Mutating a minibinder against UPF0237 protein PAE3582

Target, UPF0237 protein PAE3582: MELAVVSVLGADRVGIVAGISSVLAKHNVNIVDISQTVVQNIFSMVMIVDISKADVDISQLRRELEEEGKRLGVMVAVYHIDVFKYMQRI

Starting binder: PSFDELLKEFDEFFEKAFKKFMELVKGKSKEEQEKAAEVFGKLYEFQLKELYKGKRMIEKMEKEN

The predicted pose of the binder on its target:
């Protein structure tokens, strides 16, 4: 299992989760955990995602997620958790 | 990248977001600016907790392997 963190921050609006999730689904990325909150119209989300079966590398996934964030008017960052590269699920 | 490197990138990301938001409220009252800073503190704390939750999930998987 190879994990990444997707962090989203920006003005709250309809469709942020759907837009980000659609990019992940397009590339066979599974959402392991999703946590979100809205404080005074600021949307904040952290997703832990499984990229083990992704059809693109992390750099391309990051670019597409950032572009979707621009469309939605939110900032998106993607962080690769390198520790998991040395592990396999049994 | 290590978890420490991930935290550095996260802090840089949040610093950029904080600066952008505080610029938007720069012309507002002191009370409104203080409220804005409080909101970002809550968001930072929320996202930081989720990063450490992810770290603990990975460490648990390592022990099980």
């Amino acid at each position: 299992m190879e994990l990444a963190v997707v962090s989203v921050l920006g003005a709250d609006r309809v469709g942020i989760v759907a837009g980000i999730s659609s990019v992940l689904a397009k590339h066979n990325v599974n959402i392991v955990d999703i946590s979100q909150t809205v404080v005074q119209n600021i949307f904040s989300m952290v997703m832990i995602v499984d990229i083990s079966k992704a059809d693109v590398d992390i750099s391309q996934l990051r670019r597409e997620l950032e572009e979707e964030g621009k469309r939605l008017g939110v900032m998106v960052a993607v962080y690769h958790i390198d520790v998991f590269k040395y592990m396999q699920r049994i | 990248p290590s978890f420490d490197e991930l935290l550095k990138e996260f802090d840089e990301f949040f610093e950029k977001a904080f600066k952008k938001f505080m610029e938007l409220v720069k012309g507002k009252s002191k009370e409104e600016q203080e409220k804005a800073a409080e909101v970002f503190g809550k968001l930072y704390e929320f996202q930081l907790k989720e990063l450490y939750k992810g770290k603990r999930m990975i460490e648990k998987m390592e022990k099980e392997n």

Nothing here is measured in a lab: every structure is computed, and every outcome is a prediction.

1. The first variant carries L51Y and E62L in the binder's helix 2. The starting design, our initial incumbent, has no reliable placement on the target, so neither original residue has contacts to report. The variant ranks lower and is dropped. Its placement is also uncertain, leaving the result unexplained.

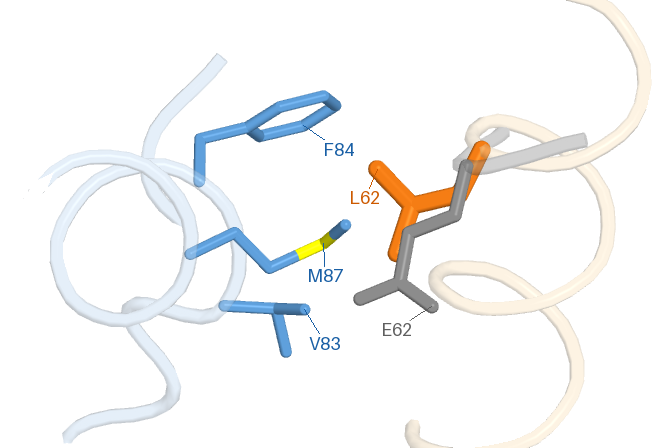
E62L is shown with the old side chain in gray, the new one in orange, and target V83, F84 and M87 in blue. Here and below, any dashes link polar atoms that lie close in one sampled model; the text goes by what most predictions agree on, which may be fewer bonds.

2. F10S replaces an aromatic ring in helix 1 with a small polar group. The mutation is computed to be unfavorable. There are no dependable contacts to interpret, though losing the ring might weaken the binder's own hydrophobic packing.

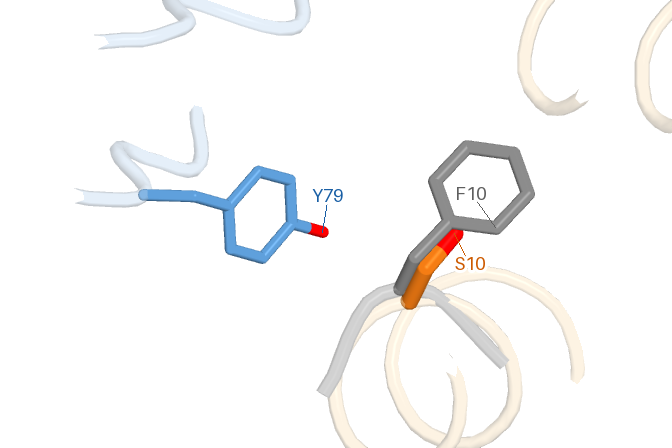
F10S is shown with target Y79.

3. L43T, F46T and I58L put two threonines into helix 2 and exchange an isoleucine for its isomer. Together they are predicted to be harmful, and the binder remains unplaced. Threonine's branched, partly polar side chain may cost both helix stability and hydrophobic surface.

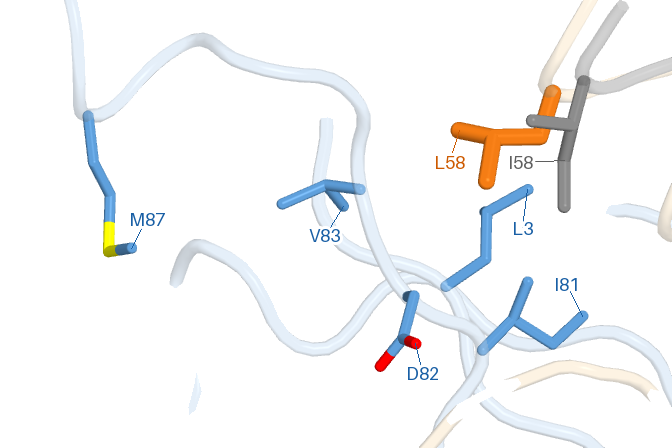
I58L appears with target L3, I81, D82, V83 and M87.

4. A17I adds bulk to helix 1, while K35S removes a positive charge from helix 2. This pair ranks below the incumbent. Neither complex is modelled well enough to say why.

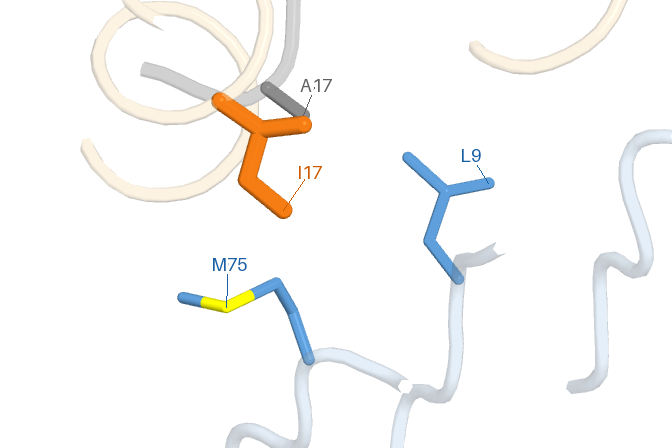
A17I is drawn with target L9 and M75.

5. E9L in helix 1 and E50I in helix 2 replace acids with hydrophobic residues, and I58P puts proline into helix 2. The combination is computed to be unfavorable, so the starting design stays. Docking is still uncertain, but proline lacks a backbone amide hydrogen and could disrupt the helix.

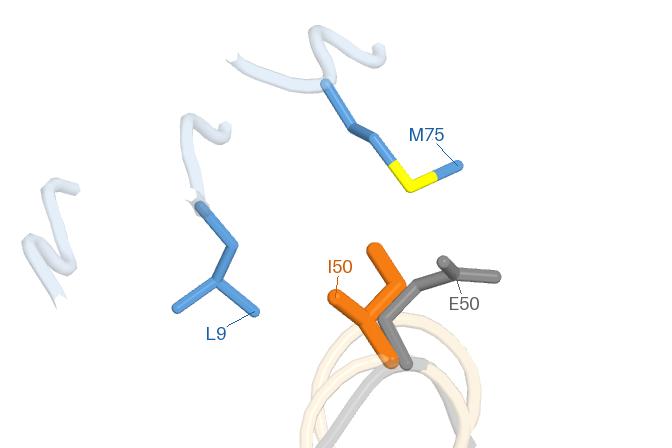
E50I is shown with target L9 and M75, the old binder overlaid on the new pose.

6. G54A adds a methyl group at a helix 2 position with no established contacts. The variant ranks higher and becomes the incumbent. The binder now has a credible placement, with A54 against target I48. Alanine probably helps both by steadying the helix, where glycine is flexible, and by offering a small nonpolar surface to the isoleucine.

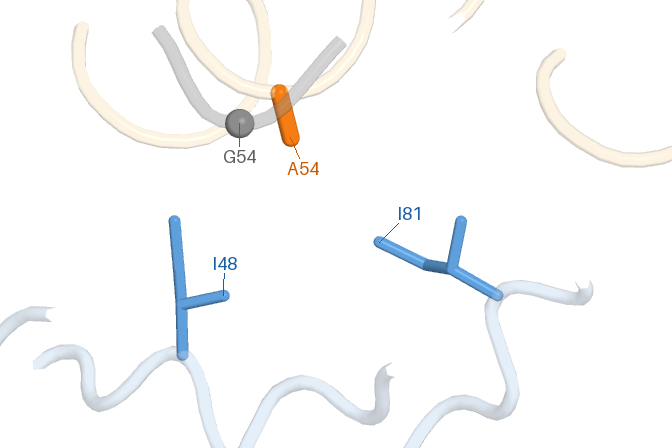
G54A appears with target I48 and I81.

7. This variant combines F14W in helix 1 with K35Y and L43P in helix 2. In the incumbent, F14 touches target L9, K35 grazes target Q40, and L43 nestles among target L9, V39 and I42. The set is predicted to be very harmful, and the defined placement is lost. A mid-helix proline is a likely cause, although the larger aromatics may contribute.

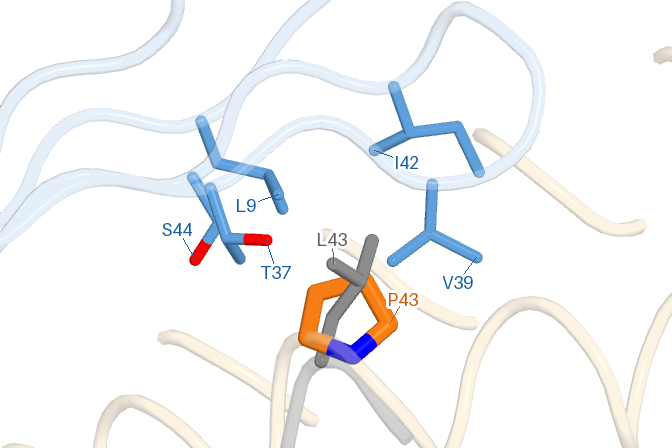
L43P is shown with target L9, T37, V39, I42 and S44.

8. K60E reverses the charge of a helix 2 residue that makes no consistent target contact. It is predicted to be harmless, with no real gain, so K60 stays. E60 does not engage the target either, which probably explains the indifference.

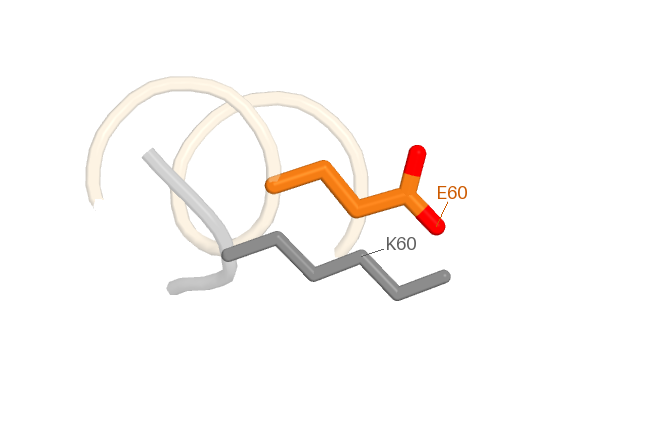
K60E is shown with the old binder overlaid on the new pose and no target residue near enough to draw.

9. A17M in helix 1 comes with Q47W in helix 2. A17 touches target M75. Q47 hydrogen-bonds to target S7, S44 and the backbone of target V8, and rests against target V46. The variant ranks far lower and cannot be placed reliably. Tryptophan probably cannot replace an amide that both donates and accepts hydrogen bonds, and methionine may add crowding.

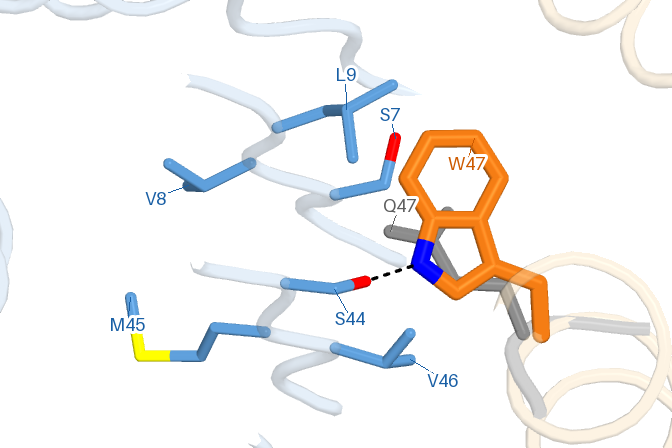
Q47W appears with target S7, V8, L9, S44, M45 and V46.

10. L6Q, E9L and F13I all alter helix 1. L6 contacts target Y79 and I81, E9 lies against target Y79, and F13 covers target L9, M75, V76 and A77. Computed to be strongly unfavorable, the trio leaves no clear interface. A polar residue at 6 and a smaller one at 13 may erode hydrophobic packing, but the three effects cannot be separated.

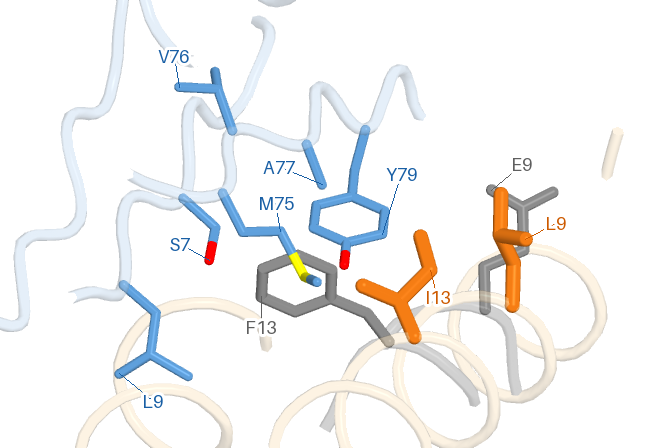
F13I and E9L are drawn with target S7, L9, M75, V76, A77 and Y79.

11. F46Q and E50R sit a turn apart in helix 2. F46 lies across target S35, Q36, T37 and S44. E50 hydrogen-bonds to target S35 and touches target V46, close to the like-charged target D33. The pair ranks lower, and docking becomes uncertain. Any attraction between arginine and that aspartate may be outweighed by losing the ring or the hydrogen bond.

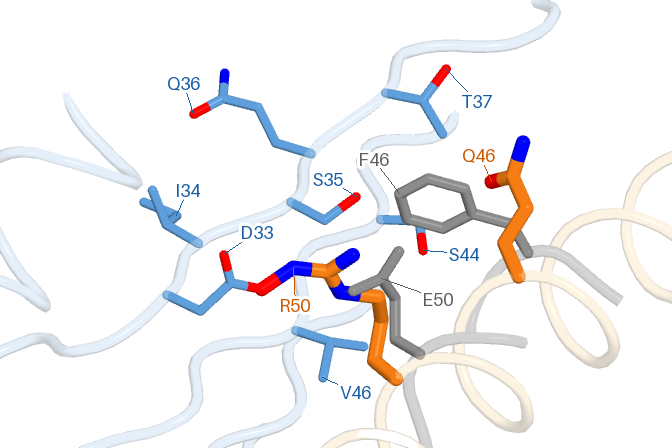
E50R and F46Q are shown with target D33, I34, S35, Q36, T37, S44 and V46.

12. F14G removes the helix 1 ring that touches target L9, and E50N shortens and neutralizes the helix 2 side chain that meets target S35 and V46. This variant ranks far below the incumbent, with no trustworthy contacts. Glycine may loosen helix 1, and asparagine may be too short to keep the hydrogen bond.

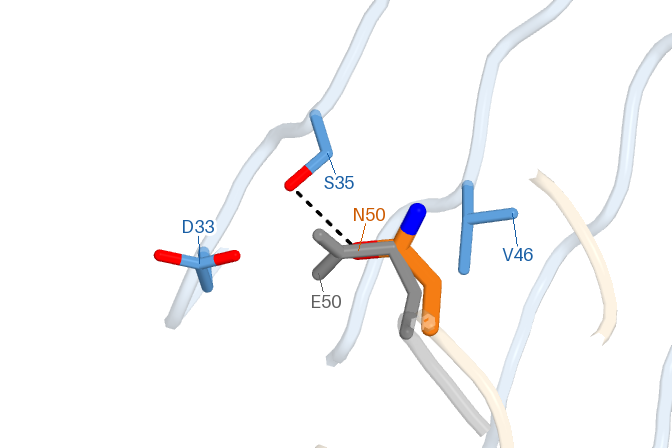
E50N appears with target D33, S35 and V46.

13. Q47V changes only the helix 2 glutamine that hydrogen-bonds to target S7, V8 and S44. It is predicted to diminish binding sharply, and the binder no longer settles into a defined position. Valine's side chain cannot form hydrogen bonds. Together with variant 9, this suggests that the site needs glutamine's polar tip and reach, which neither a small nor a large hydrophobic residue reproduces.

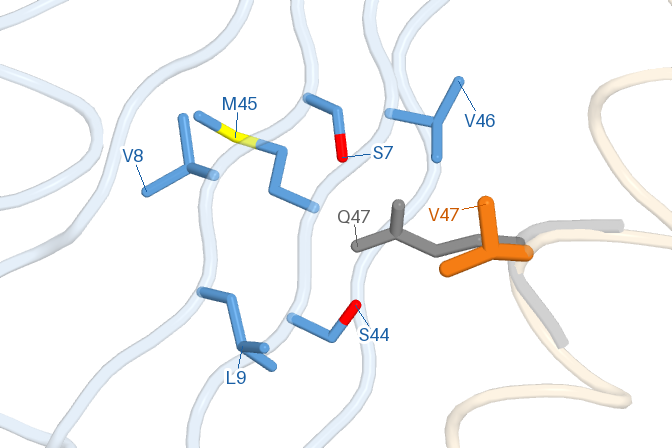
Q47V is drawn with target S7, V8, L9, S44, M45 and V46.

14. P1M and S2N change the binder's N-terminal residue and the start of helix 1, while E62A lies late in helix 2. None of the old residues holds a lasting target contact. The variant is predicted to boost binding greatly and becomes the incumbent. Binder M1 meets target Y79 and forms a backbone-to-backbone hydrogen bond with target H80, A62 touches target M87, and N2 stays free of steady contacts. Elsewhere, K35 settles against target Q40 and M61 against target L3, while L51 loses target V5. Better anchoring at both ends of the chain is plausible, but no single mutation can be credited.

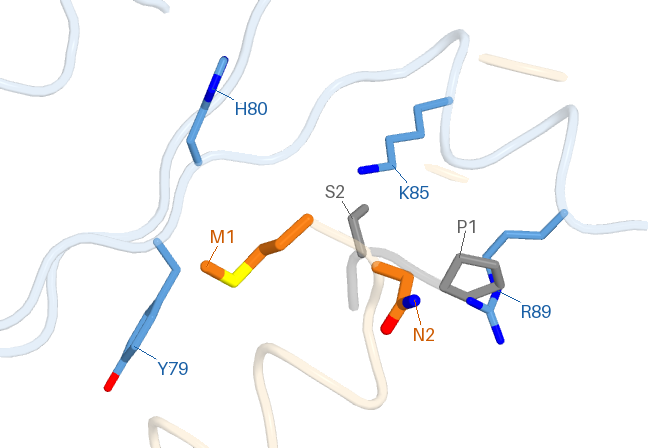
P1M and S2N are shown with target Y79, H80, K85 and R89, the old binder overlaid on the new pose.

15. F13R puts a charge where helix 1 covers target L9, M75, V76 and A77, and M61G removes the helix 2 side chain touching target M1 and L3. The result is computed to be highly unfavorable, with no reliable interface. Arginine probably suits this nonpolar patch poorly, and glycine may cost both packing and helix stability.

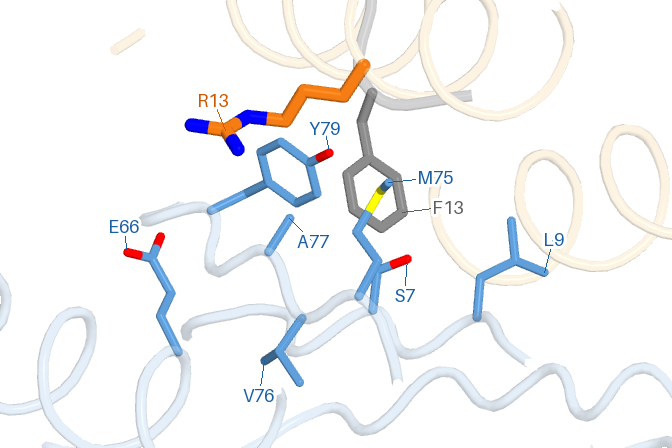
F13R appears with target S7, L9, E66, M75, V76, A77 and Y79.

16. M1S shrinks the binder's first residue, which contacts target Y79 and H80. V39T adds a hydroxyl where helix 2 touches target V39 and Q40. The pair ranks higher, and both mutations are carried forward. Binder S1 has no stable contact, while T39 keeps valine's partners. Threonine may suit this partly polar site, though the contacts do not explain the gain. The methionine's contacts now look dispensable.

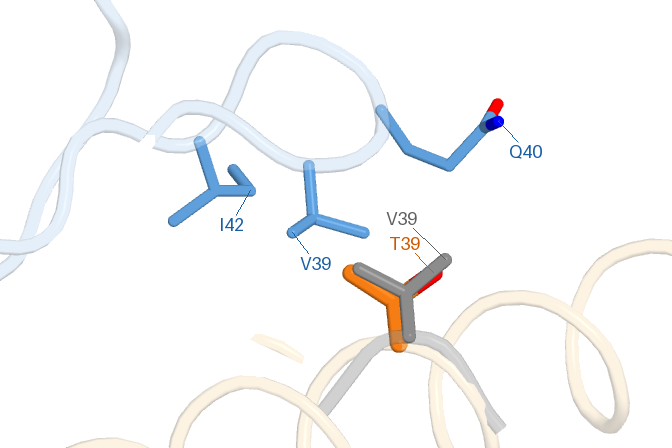
Binder V39T is drawn with target V39, Q40 and I42.

17. L43N, L51I and M61E all alter helix 2. L43 contacts target L9, V39 and I42, L51 again touches target V5, and M61 meets target M1 and L3. The variant ranks far lower. N43 gains a hydrogen bond to target S44 but loses target V39, I51 only brushes target V5 and Y79, and E61 loses target L3. Binder T39 also gains a hydrogen bond to target Q40. The new polar contacts apparently fail to repay the lost hydrophobic packing.

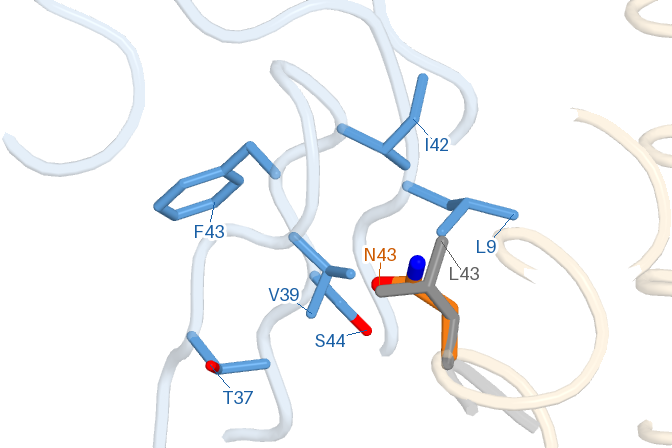
L43N is shown with target L9, T37, V39, I42, F43 and S44.

The best design is variant 16, which ranks far higher than the start and has a confidently predicted interface. It carries P1S, S2N, V39T, G54A and E62A.

Final binder: SNFDELLKEFDEFFEKAFKKFMELVKGKSKEEQEKAAETFGKLYEFQLKELYKAKRMIEKMAKEN

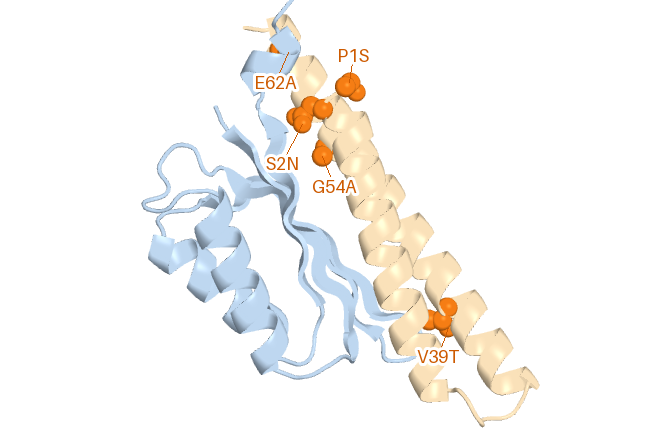
The final complex shows the target in pale blue and the binder in pale orange, with side chains that differ from the start as orange spheres.

The predictions favor two intact helices laid across the target's strands, with hydrophobic packing around a polar anchor. The clearest requirement is glutamine at binder position 47, hydrogen-bonding to target S7, S44 and the V8 backbone. Alanine is preferred to glycine at position 54, opposite target I48.

Other preferences rest on grouped mutations or modelled contacts and are less certain. Helix 1 favors large nonpolar side chains: L6 and F10 at target Y79, and F13 and F14 at target L9. Helix 2 favors L43 among target L9, V39 and I42, and an aromatic F46 over target S35 to T37. Further along, nonpolar L51, I58 and M61 together cover target L3, V5 and I81, and a small A62 meets target M87. Among the polar contacts, E50 hydrogen-bonds to target S35, and K53 forms a salt bridge with target D33.

The predictions argue against putting proline or glycine into the helices, giving position 47 a hydrophobic side chain, or trading broad nonpolar contacts for polar ones, even when a hydrogen bond is gained.